Client: The target is a DUF2922 domain-containing protein from Lacticaseibacillus.

Target sequence: MNNYVISLVYTNGANVKNTFRISGLTKEITEINALQALQQLPEIGGFVDATGEALFVNPIEADVTQTIKTIYKL

Starting nanobody: QVQLVESGGGLVQAGDSLRLSCAASGRTSGIDIMAWFRQAPGKEREFVAAILWDSGSTYYADSVRGRFTISKDNAKNTVNLRMNSLKSEDTAIYYCAAYRFPFDDSGNVNKLLSYWGQGTQVTVSS

Predicted starting complex, target first:
């Protein structure tokens, strides 16, 4: 199956890297939609670690990966 | 397009356990995050717990960590909140929320799509 995966990469307030990953996407992800998602995830609020520190503070990048599986049969 | 229906609320005593469920129906493909929020009388709505649909990773507010467990059932399109060791300060209306990033949409969409249930009352008496 062809899948797209997007990884939204952030650091928290202490510059520790945290990644939010979405897979199972079947259509190409546009640059605009990827960057909008990167900006919008923190606005949900409430994503914190065990100490109560926000995980998604400083947006770094949105990585989009496509996996192509080709099957040959008789 | 997505309808969320919460169930399982009620009146319980402190120390009791309760299980909330949230059933998603309609166009549920592409939901990326499911979450629980709560609102006590006179207070702002606050985050309780979230689960990432793809990875199953979970996140909790400090006030509930270790007592509440969020889980999902892919086959039923449901998310559950098991609440153990309930306290009077857990009294609130509990709302289920679902979030979808519009990655598959060819239109100009600049907002995360969110869907909310009507809420279910949880009352914890001492």
């Amino acid at each position: 199956m062809n899948n797209y995966v997007i990884s939204l990469v952030y650091t928290n307030g202490a510059n520790v890297k945290n990644t939010f990953r979405i897979s199972g996407l079947t259509k190409e992800i546009t640059e605009i939609n990827a960057l909008q998602a990167l900006q919008q995830l923190p606005e949900i609020g409430g994503f914190v670690d065990a100490t109560g520190e926000a995980l998604f503070v400083n947006p770094i990048e949105a990585d989009v990966t496509q996996t192509i599986k080709t099957i040959y049969k008789l | 397009q997505v309808q969320l229906v919460e169930s399982g609320g009620g009146l319980v005593q402190a120390g009791d356990s309760l299980r909330l469920s949230c059933a998603a129906s309609g166009r549920t493909s592409g939901i990326d995050i499911m979450a629980w929020f709560r609102q006590a009388p006179g207070k702002e709505r606050e985050f309780v717990a979230a689960i990432l649909w793809d990875s199953g990773s979970t996140y909790y507010a400090d006030s509930v960590r270790g007592r509440f467990t969020i889980s999902k059932d892919n086959a039923k399109n449901t998310v559950n909140l098991r609440m153990n060791s309930l306290k009077s300060e857990d009294t609130a209306i509990y709302y289920c929320a679902a979030y979808r990033f519009p990655f598959d949409d060819s239109g100009n969409v600049n907002k995360l799509l969110s869907y909310w249930g009507q809420g279910t009352q949880v009352t914890v008496s001492s």

Consultant: Every structure and outcome here is a computational prediction, not an assay result.

Client: In the first trial, binder Asp54 starts out hydrogen-bonded to target Ser23, Phe103 sits among target Ile6, Ile22, Leu25 and Ile29, and Leu112 meets target Gln40 and Ile44. Does Asp54→Asn/Phe103→Asn/Leu112→Tyr weaken binding?

Consultant: Yes, it is predicted to, and no reliable binding pose emerges. Putting a polar amide in that hydrophobic pocket is a likely cost, though the mutations aren't separated.

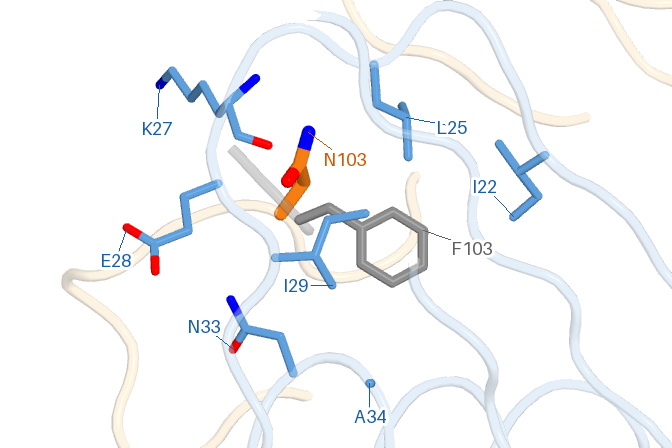
Phe103→Asn near target Ile22, Leu25 and Ile29, with the old side chain gray, the new one orange and target residues blue. In every panel, a dashed line is a polar contact in that particular model; the discussion ignores those that don't recur across predictions.

Client: Binder Tyr99 rests on target Ile44, and Asn110 contacts target Gln36 and Gln40. Would Tyr99→Asp/Asn110→Lys disrupt binding?

Consultant: Yes, predicted binding suffers, and the nanobody's placement becomes uncertain. A charged aspartate is probably a poor partner for the target's isoleucine.

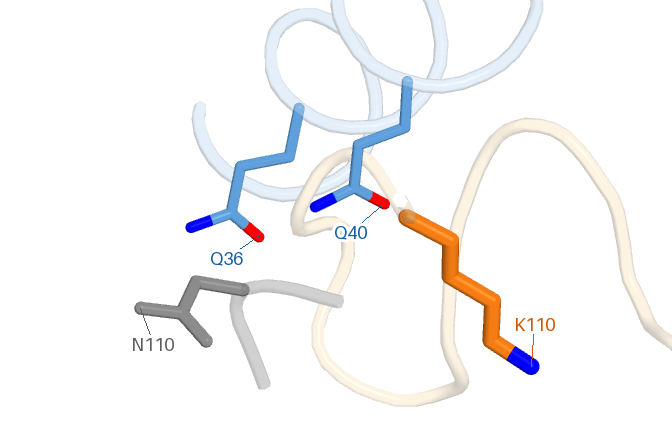
Asn110→Lys, laid onto the earlier pose, beside target Gln36 and Gln40.

Client: Binder Phe101 nestles against target Phe20, Ile22, Ala37 and Leu41, while Asp54 bonds to target Ser23. What's the verdict on Asp54→Asn/Phe101→Asn?

Consultant: Unfavourable, with weaker predicted binding and no dependable pose. That nonpolar patch plausibly needs the ring's coverage, although either mutation could contribute.

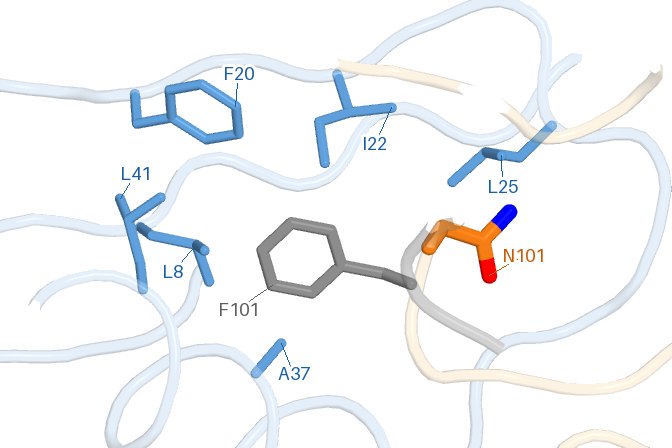
Phe101→Asn, laid onto the earlier pose, among target Phe20, Ile22, Ala37 and Leu41.

Client: Binder Tyr59 lies against target Phe47 and Leu55, and Val109 grazes target Asn33. With Tyr59→Asn/Val109→Tyr, would you call the result a stronger or weaker binder?

Consultant: Weaker, as modelled. The complex is too uncertain to show new contacts, but losing the aromatic packing at binder position 59 may be responsible.

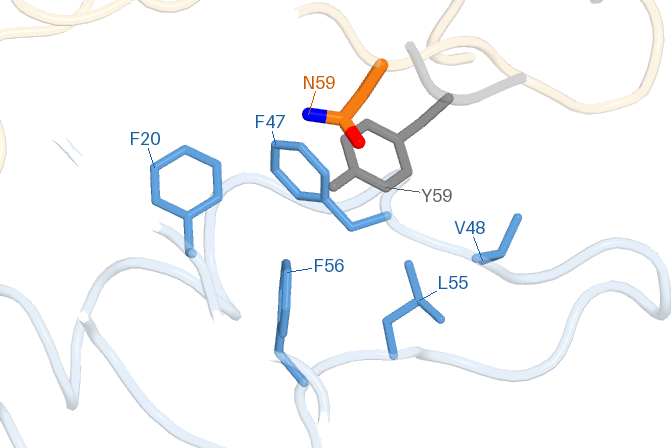
Tyr59→Asn near target Phe20, Phe47, Leu55 and Phe56.

Client: Binder Asp32 brushes target Ile22. Leu112 leans on target Gln40 and Ile44, with a backbone hydrogen bond to that glutamine. Does Asp32→Asn/Leu112→Arg reduce affinity?

Consultant: Yes, it reduces predicted affinity, leaving no trustworthy pose. Arginine may be too long and polar for the leucine's place. The starting design remains the current lead.

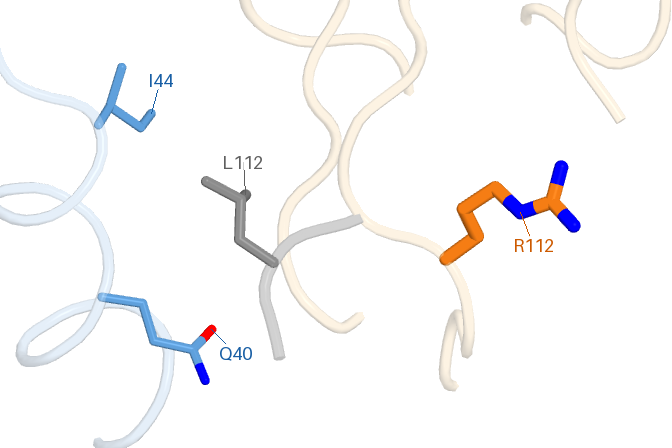
Leu112→Arg, laid onto the earlier pose, beside target Gln40 and Ile44.

Client: Binder Ala50, in CDR2, touches target Phe47. Does Ala50→Thr weaken binding?

Consultant: No, it greatly strengthens predicted binding. Threonine keeps that contact, binder Leu52 now reaches the same ring, and binder Asp104 gains a backbone hydrogen bond to target Lys27. The larger, branched side chain probably fills the space better. This becomes the current lead.

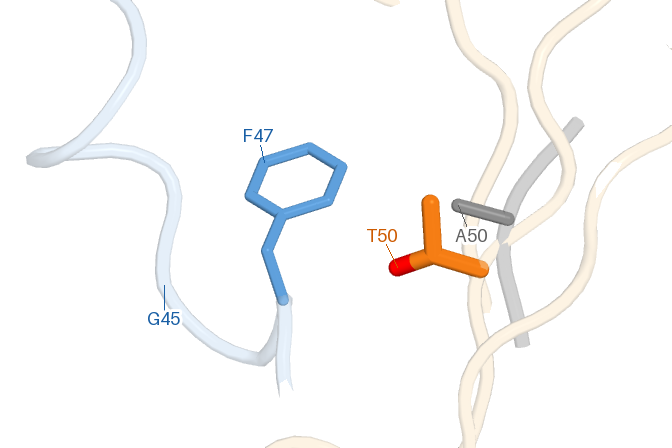
Ala50→Thr beside target Gly45 and Phe47.

Client: In this design, binder Asp54 only skims target Ser23. Would Asp54→Asn alone disrupt binding?

Consultant: Yes, computed binding is weaker. The asparagine bonds to the backbone of target Ser23, but binder Phe101 loses target Phe20, and binder Asn110 loses a hydrogen bond to target Gln36. Those losses may outweigh the local gain.

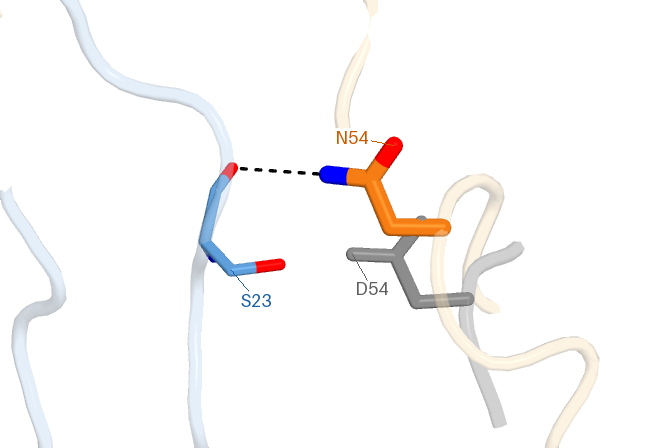
Asp54→Asn beside target Ser23.

Client: Binder Phe101 and Phe103 cover the hydrophobic surface around target Ile22 and Ala37, while Val109 hardly reaches target Asn33. What's the verdict on Phe101→Lys/Phe103→Tyr/Val109→Gly?

Consultant: Very unfavourable: predicted binding is far weaker, with no convincing pose. Burying a charge and a hydroxyl there is probably costly, and glycine may loosen the loop.

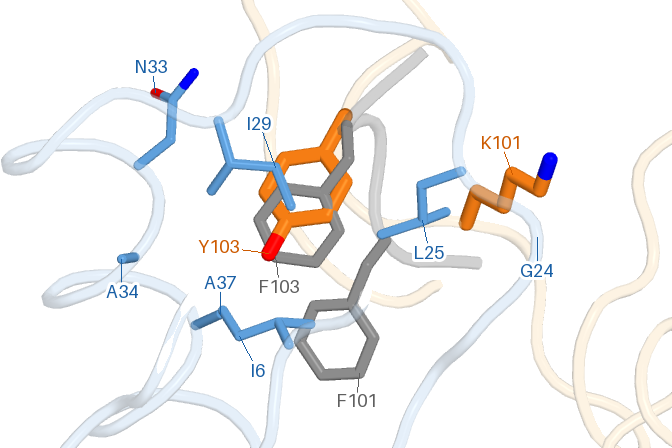
Phe101→Lys/Phe103→Tyr near target Ile6, Leu25, Ile29 and Ala37.

Client: Binder Tyr59 contacts target Phe47 and Leu55, and Phe103 fills the pocket around target Ile6 and Leu25. Would Tyr59→Asn/Phe103→Leu make a stronger or weaker binder?

Consultant: Much weaker in the prediction, and no pose is reliable. Leucine stays hydrophobic, but removing rings from two separate patches probably sacrifices too much packing.

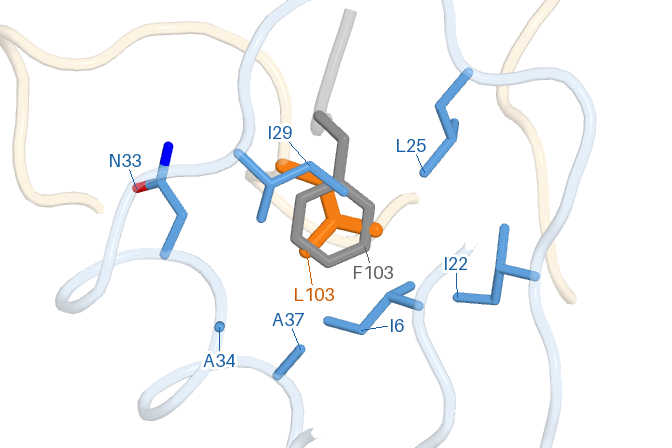
Phe103→Leu among target Ile6, Ile22, Leu25 and Ile29.

Client: Binder Leu52 touches target Phe20 and Phe47, Asp54 skims target Ser23, and Tyr99 meets target Ile44. Does Leu52→Asp/Asp54→Asn/Tyr99→Phe reduce affinity?

Consultant: No, it raises predicted affinity, and all three mutations join the current lead. Binder Asp52 hydrogen-bonds to the backbone and side chain of target Ser23, Asn54 bonds to the backbone of target Gly24, and Phe99 keeps target Ile44. The pose shifts, bringing binder Phe37 onto target Gly46 and Phe47, while binder Tyr59 leaves target Phe47 and Leu55.

The new polar bonds plausibly help. Since Asp54→Asn alone is unfavourable, it either depends on its companions or is carried by them.

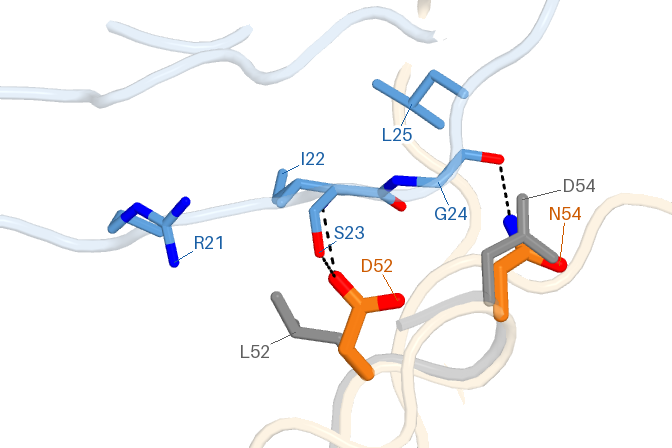
Leu52→Asp/Asp54→Asn near target Ser23 and Gly24, with the old binder laid onto the new pose.

Client: Binder Phe101 now contacts target Ile22 and Leu41, Leu112 holds target Gln40 and Ile44, and Val109 has no consistent partner. Does Phe101→Trp/Val109→Ser/Leu112→Ser weaken binding?

Consultant: Yes, predicted binding falls sharply. Tryptophan reaches target Ile6, Ile22 and Ala37, but the pose moves and binder Phe103 loses target Ile6, Leu25 and Ile29. Neither serine makes a lasting contact. The bulkier ring may crowd out its neighbour, compounding the loss of the leucine.

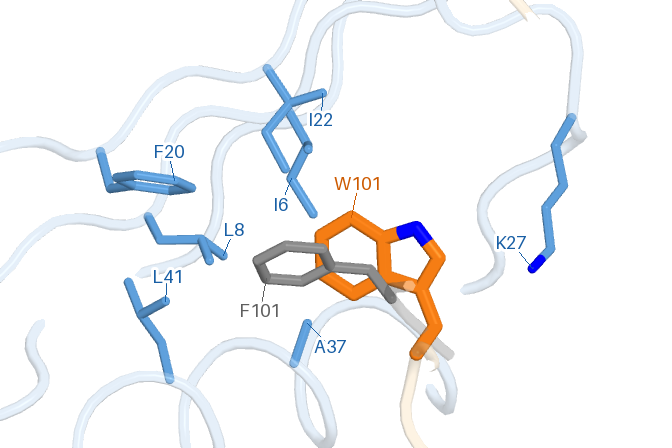
Phe101→Trp among target Ile6, Ile22, Ala37 and Leu41.

Client: Binder Ser55 hydrogen-bonds to target Ser23, and binder Gly56 has no regular target contact. Would Ser55→Gly/Gly56→Ala disrupt binding?

Consultant: No, it enhances modelled binding, and both enter the current lead. Binder Gly55 only brushes the target, but binder Ala56 makes a backbone hydrogen bond to target Ser23. Binder Ser57 gains a bond to target Arg21 and binder Thr50 reaches target Phe20, although binder Asn54 loses its bond to target Gly24. Moving the flexible glycine may let the turn settle more comfortably.

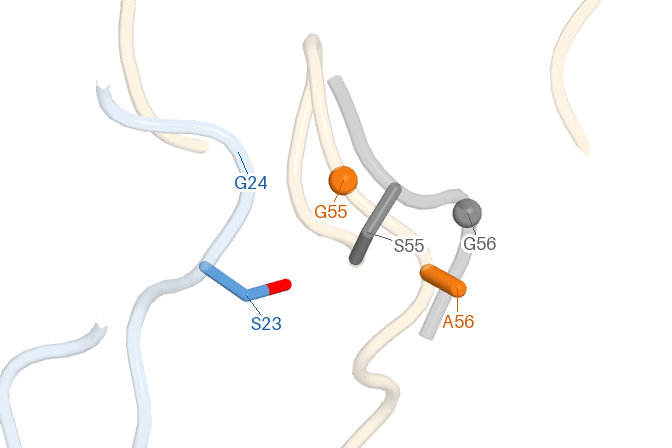
Ser55→Gly/Gly56→Ala beside target Ser23 and Gly24.

Client: Binder Thr50 now touches target Phe20 and Phe47. What's the verdict on the reversal, Thr50→Ala?

Consultant: Unfavourable, with weaker computed binding. Alanine keeps only target Phe20, and binder Ala56 loses its bond to target Ser23. New framework contacts with target Val48 and Ala50 apparently don't compensate. This again suggests that threonine's extra bulk fits better.

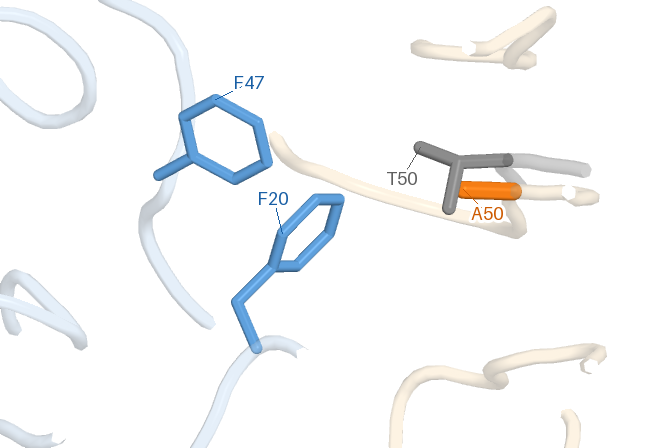
Thr50→Ala beside target Phe20 and Phe47.

Client: Binder Asp104 forms a salt bridge with target Lys27. With Asp104→Asn, is the binder stronger or weaker?

Consultant: Neither; predicted binding is comparable, so the current lead stays. Asparagine scarcely contacts the lysine, while binder Asn110 gains a backbone bond to target Gln40. The salt bridge seems to add little, perhaps because water competes for both charges.

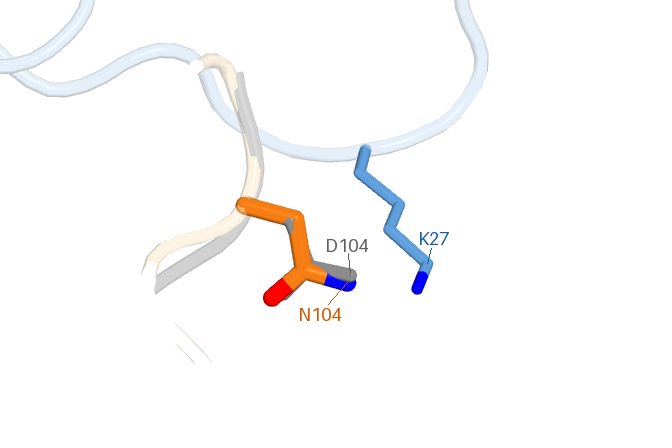
Asp104→Asn beside target Lys27.

Client: Binder Asp52 bonds to target Ser23, Ser57 bonds to target Arg21 and Ser23, and Tyr59 lies against target Phe20, Leu55 and Phe56. Does Asp52→Tyr/Ser57→Gly/Tyr59→Trp reduce affinity?

Consultant: Yes, expected affinity drops steeply. The new tyrosine bonds to the backbone of target Arg21 instead, glycine makes no stable contact, and tryptophan meets target Phe20, Phe47 and Phe56. The binder's own Phe47 loses its packing against target Gly46 and Leu55. Larger rings seemingly cannot make up for the dismantled hydrogen bonds.

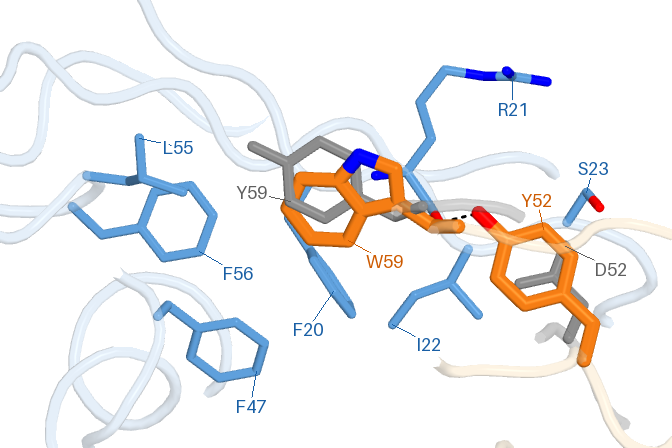
Asp52→Tyr/Tyr59→Trp near target Phe20, Arg21, Ser23, Phe47 and Phe56.

Client: Binder Asn110 now only grazes target Gln36 and Gln40. Does Asn110→Asp weaken binding?

Consultant: No, predicted binding looks unaffected, and the mutation isn't kept. Aspartate makes a backbone hydrogen bond to target Gln40, but its charge probably matters little at such a light contact.

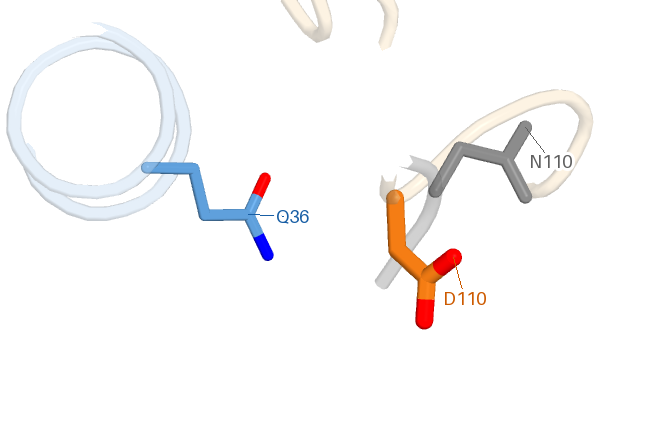
Asn110→Asp beside target Gln36.

Client: Binder Asp32 lightly touches target Ile22 and Leu25. Would Asp32→Gly disrupt binding?

Consultant: Yes, modelled binding is severely disrupted. Glycine still brushes target Ile22, so the local contacts don't explain it. Elsewhere, binder Thr50, Asp52 and Asn54 lose packing against target Phe47, Ile22 and Gly24, respectively. Perhaps a more flexible CDR1 unsettles neighbouring CDR2.

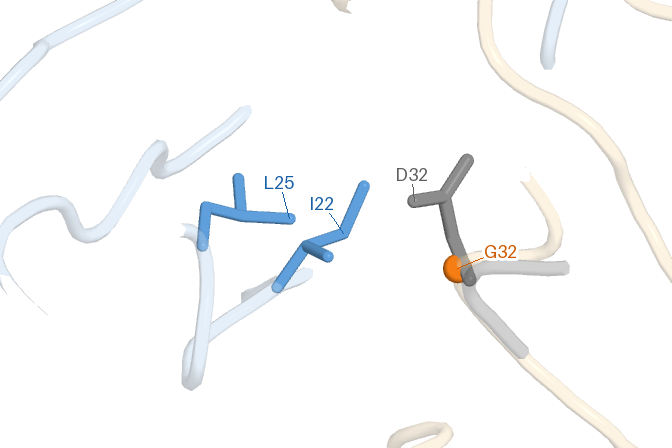
Asp32→Gly beside target Ile22 and Leu25.

Client: Binder Ile33 sits against target Phe20 and Ile22. What's the verdict on Ile33→Phe?

Consultant: Neutral. Predicted binding is about the same, so isoleucine stays. The ring keeps both contacts and adds target Leu41, but binder Pro102 loses target Gln36 and Ala37, and binder Ser57 loses its bond to target Ser23. Gains and losses appear to cancel.

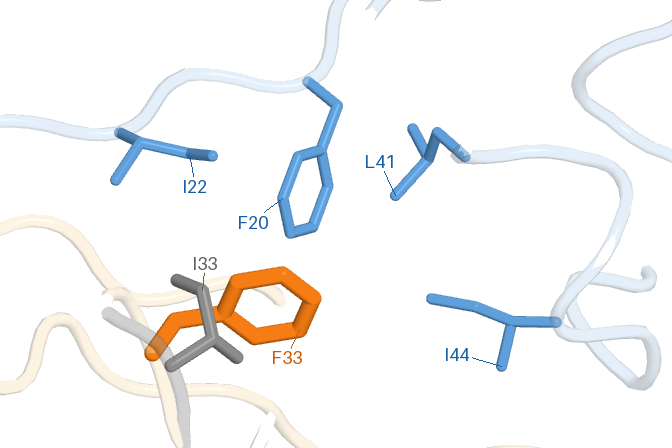
Ile33→Phe among target Phe20, Ile22, Leu41 and Ile44.

Client: Which design is best overall?

Consultant: The one carrying Ala50→Thr/Leu52→Asp/Asp54→Asn/Ser55→Gly/Gly56→Ala/Tyr99→Phe. It is predicted to bind far better than the start, with a confidently modelled interface.

Final sequence: QVQLVESGGGLVQAGDSLRLSCAASGRTSGIDIMAWFRQAPGKEREFVATIDWNGASTYYADSVRGRFTISKDNAKNTVNLRMNSLKSEDTAIYYCAAFRFPFDDSGNVNKLLSYWGQGTQVTVSS

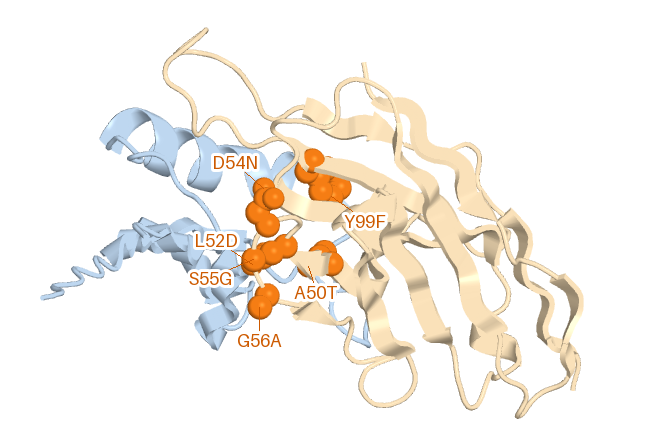
The whole final complex, with the target pale blue, the binder pale orange and side chains that differ from the start as orange spheres.

Client: What does this target want from a binder?

Consultant: The predictions favour broad hydrophobic coverage. Binder Phe101 and Phe103 cover target Ile6, Ile22, Leu25, Ala37 and Leu41, while binder Phe99 and Leu112 meet target Ile44. Binder Ile33, Thr50 and Tyr59, with framework Phe37 and Phe47, cover the patch around target Phe20 and Phe47. Threonine over alanine at binder position 50 is the best-isolated gain.

The target loop at Ser23 appears to prefer small polar partners, supplied by binder Asp52 and Ser57 around a turn containing Gly55 and Ala56. There is more latitude at binder positions 104 and 110, which accept aspartate or asparagine, and at 33, which accepts isoleucine or phenylalanine.

The predictions argue against glycine at binder position 32, despite its slight contact. Less certainly, because these mutations come in combinations, they disfavour polar or charged replacements at binder positions 59, 99, 101, 103 and 112, and extra bulk at 52 or 101.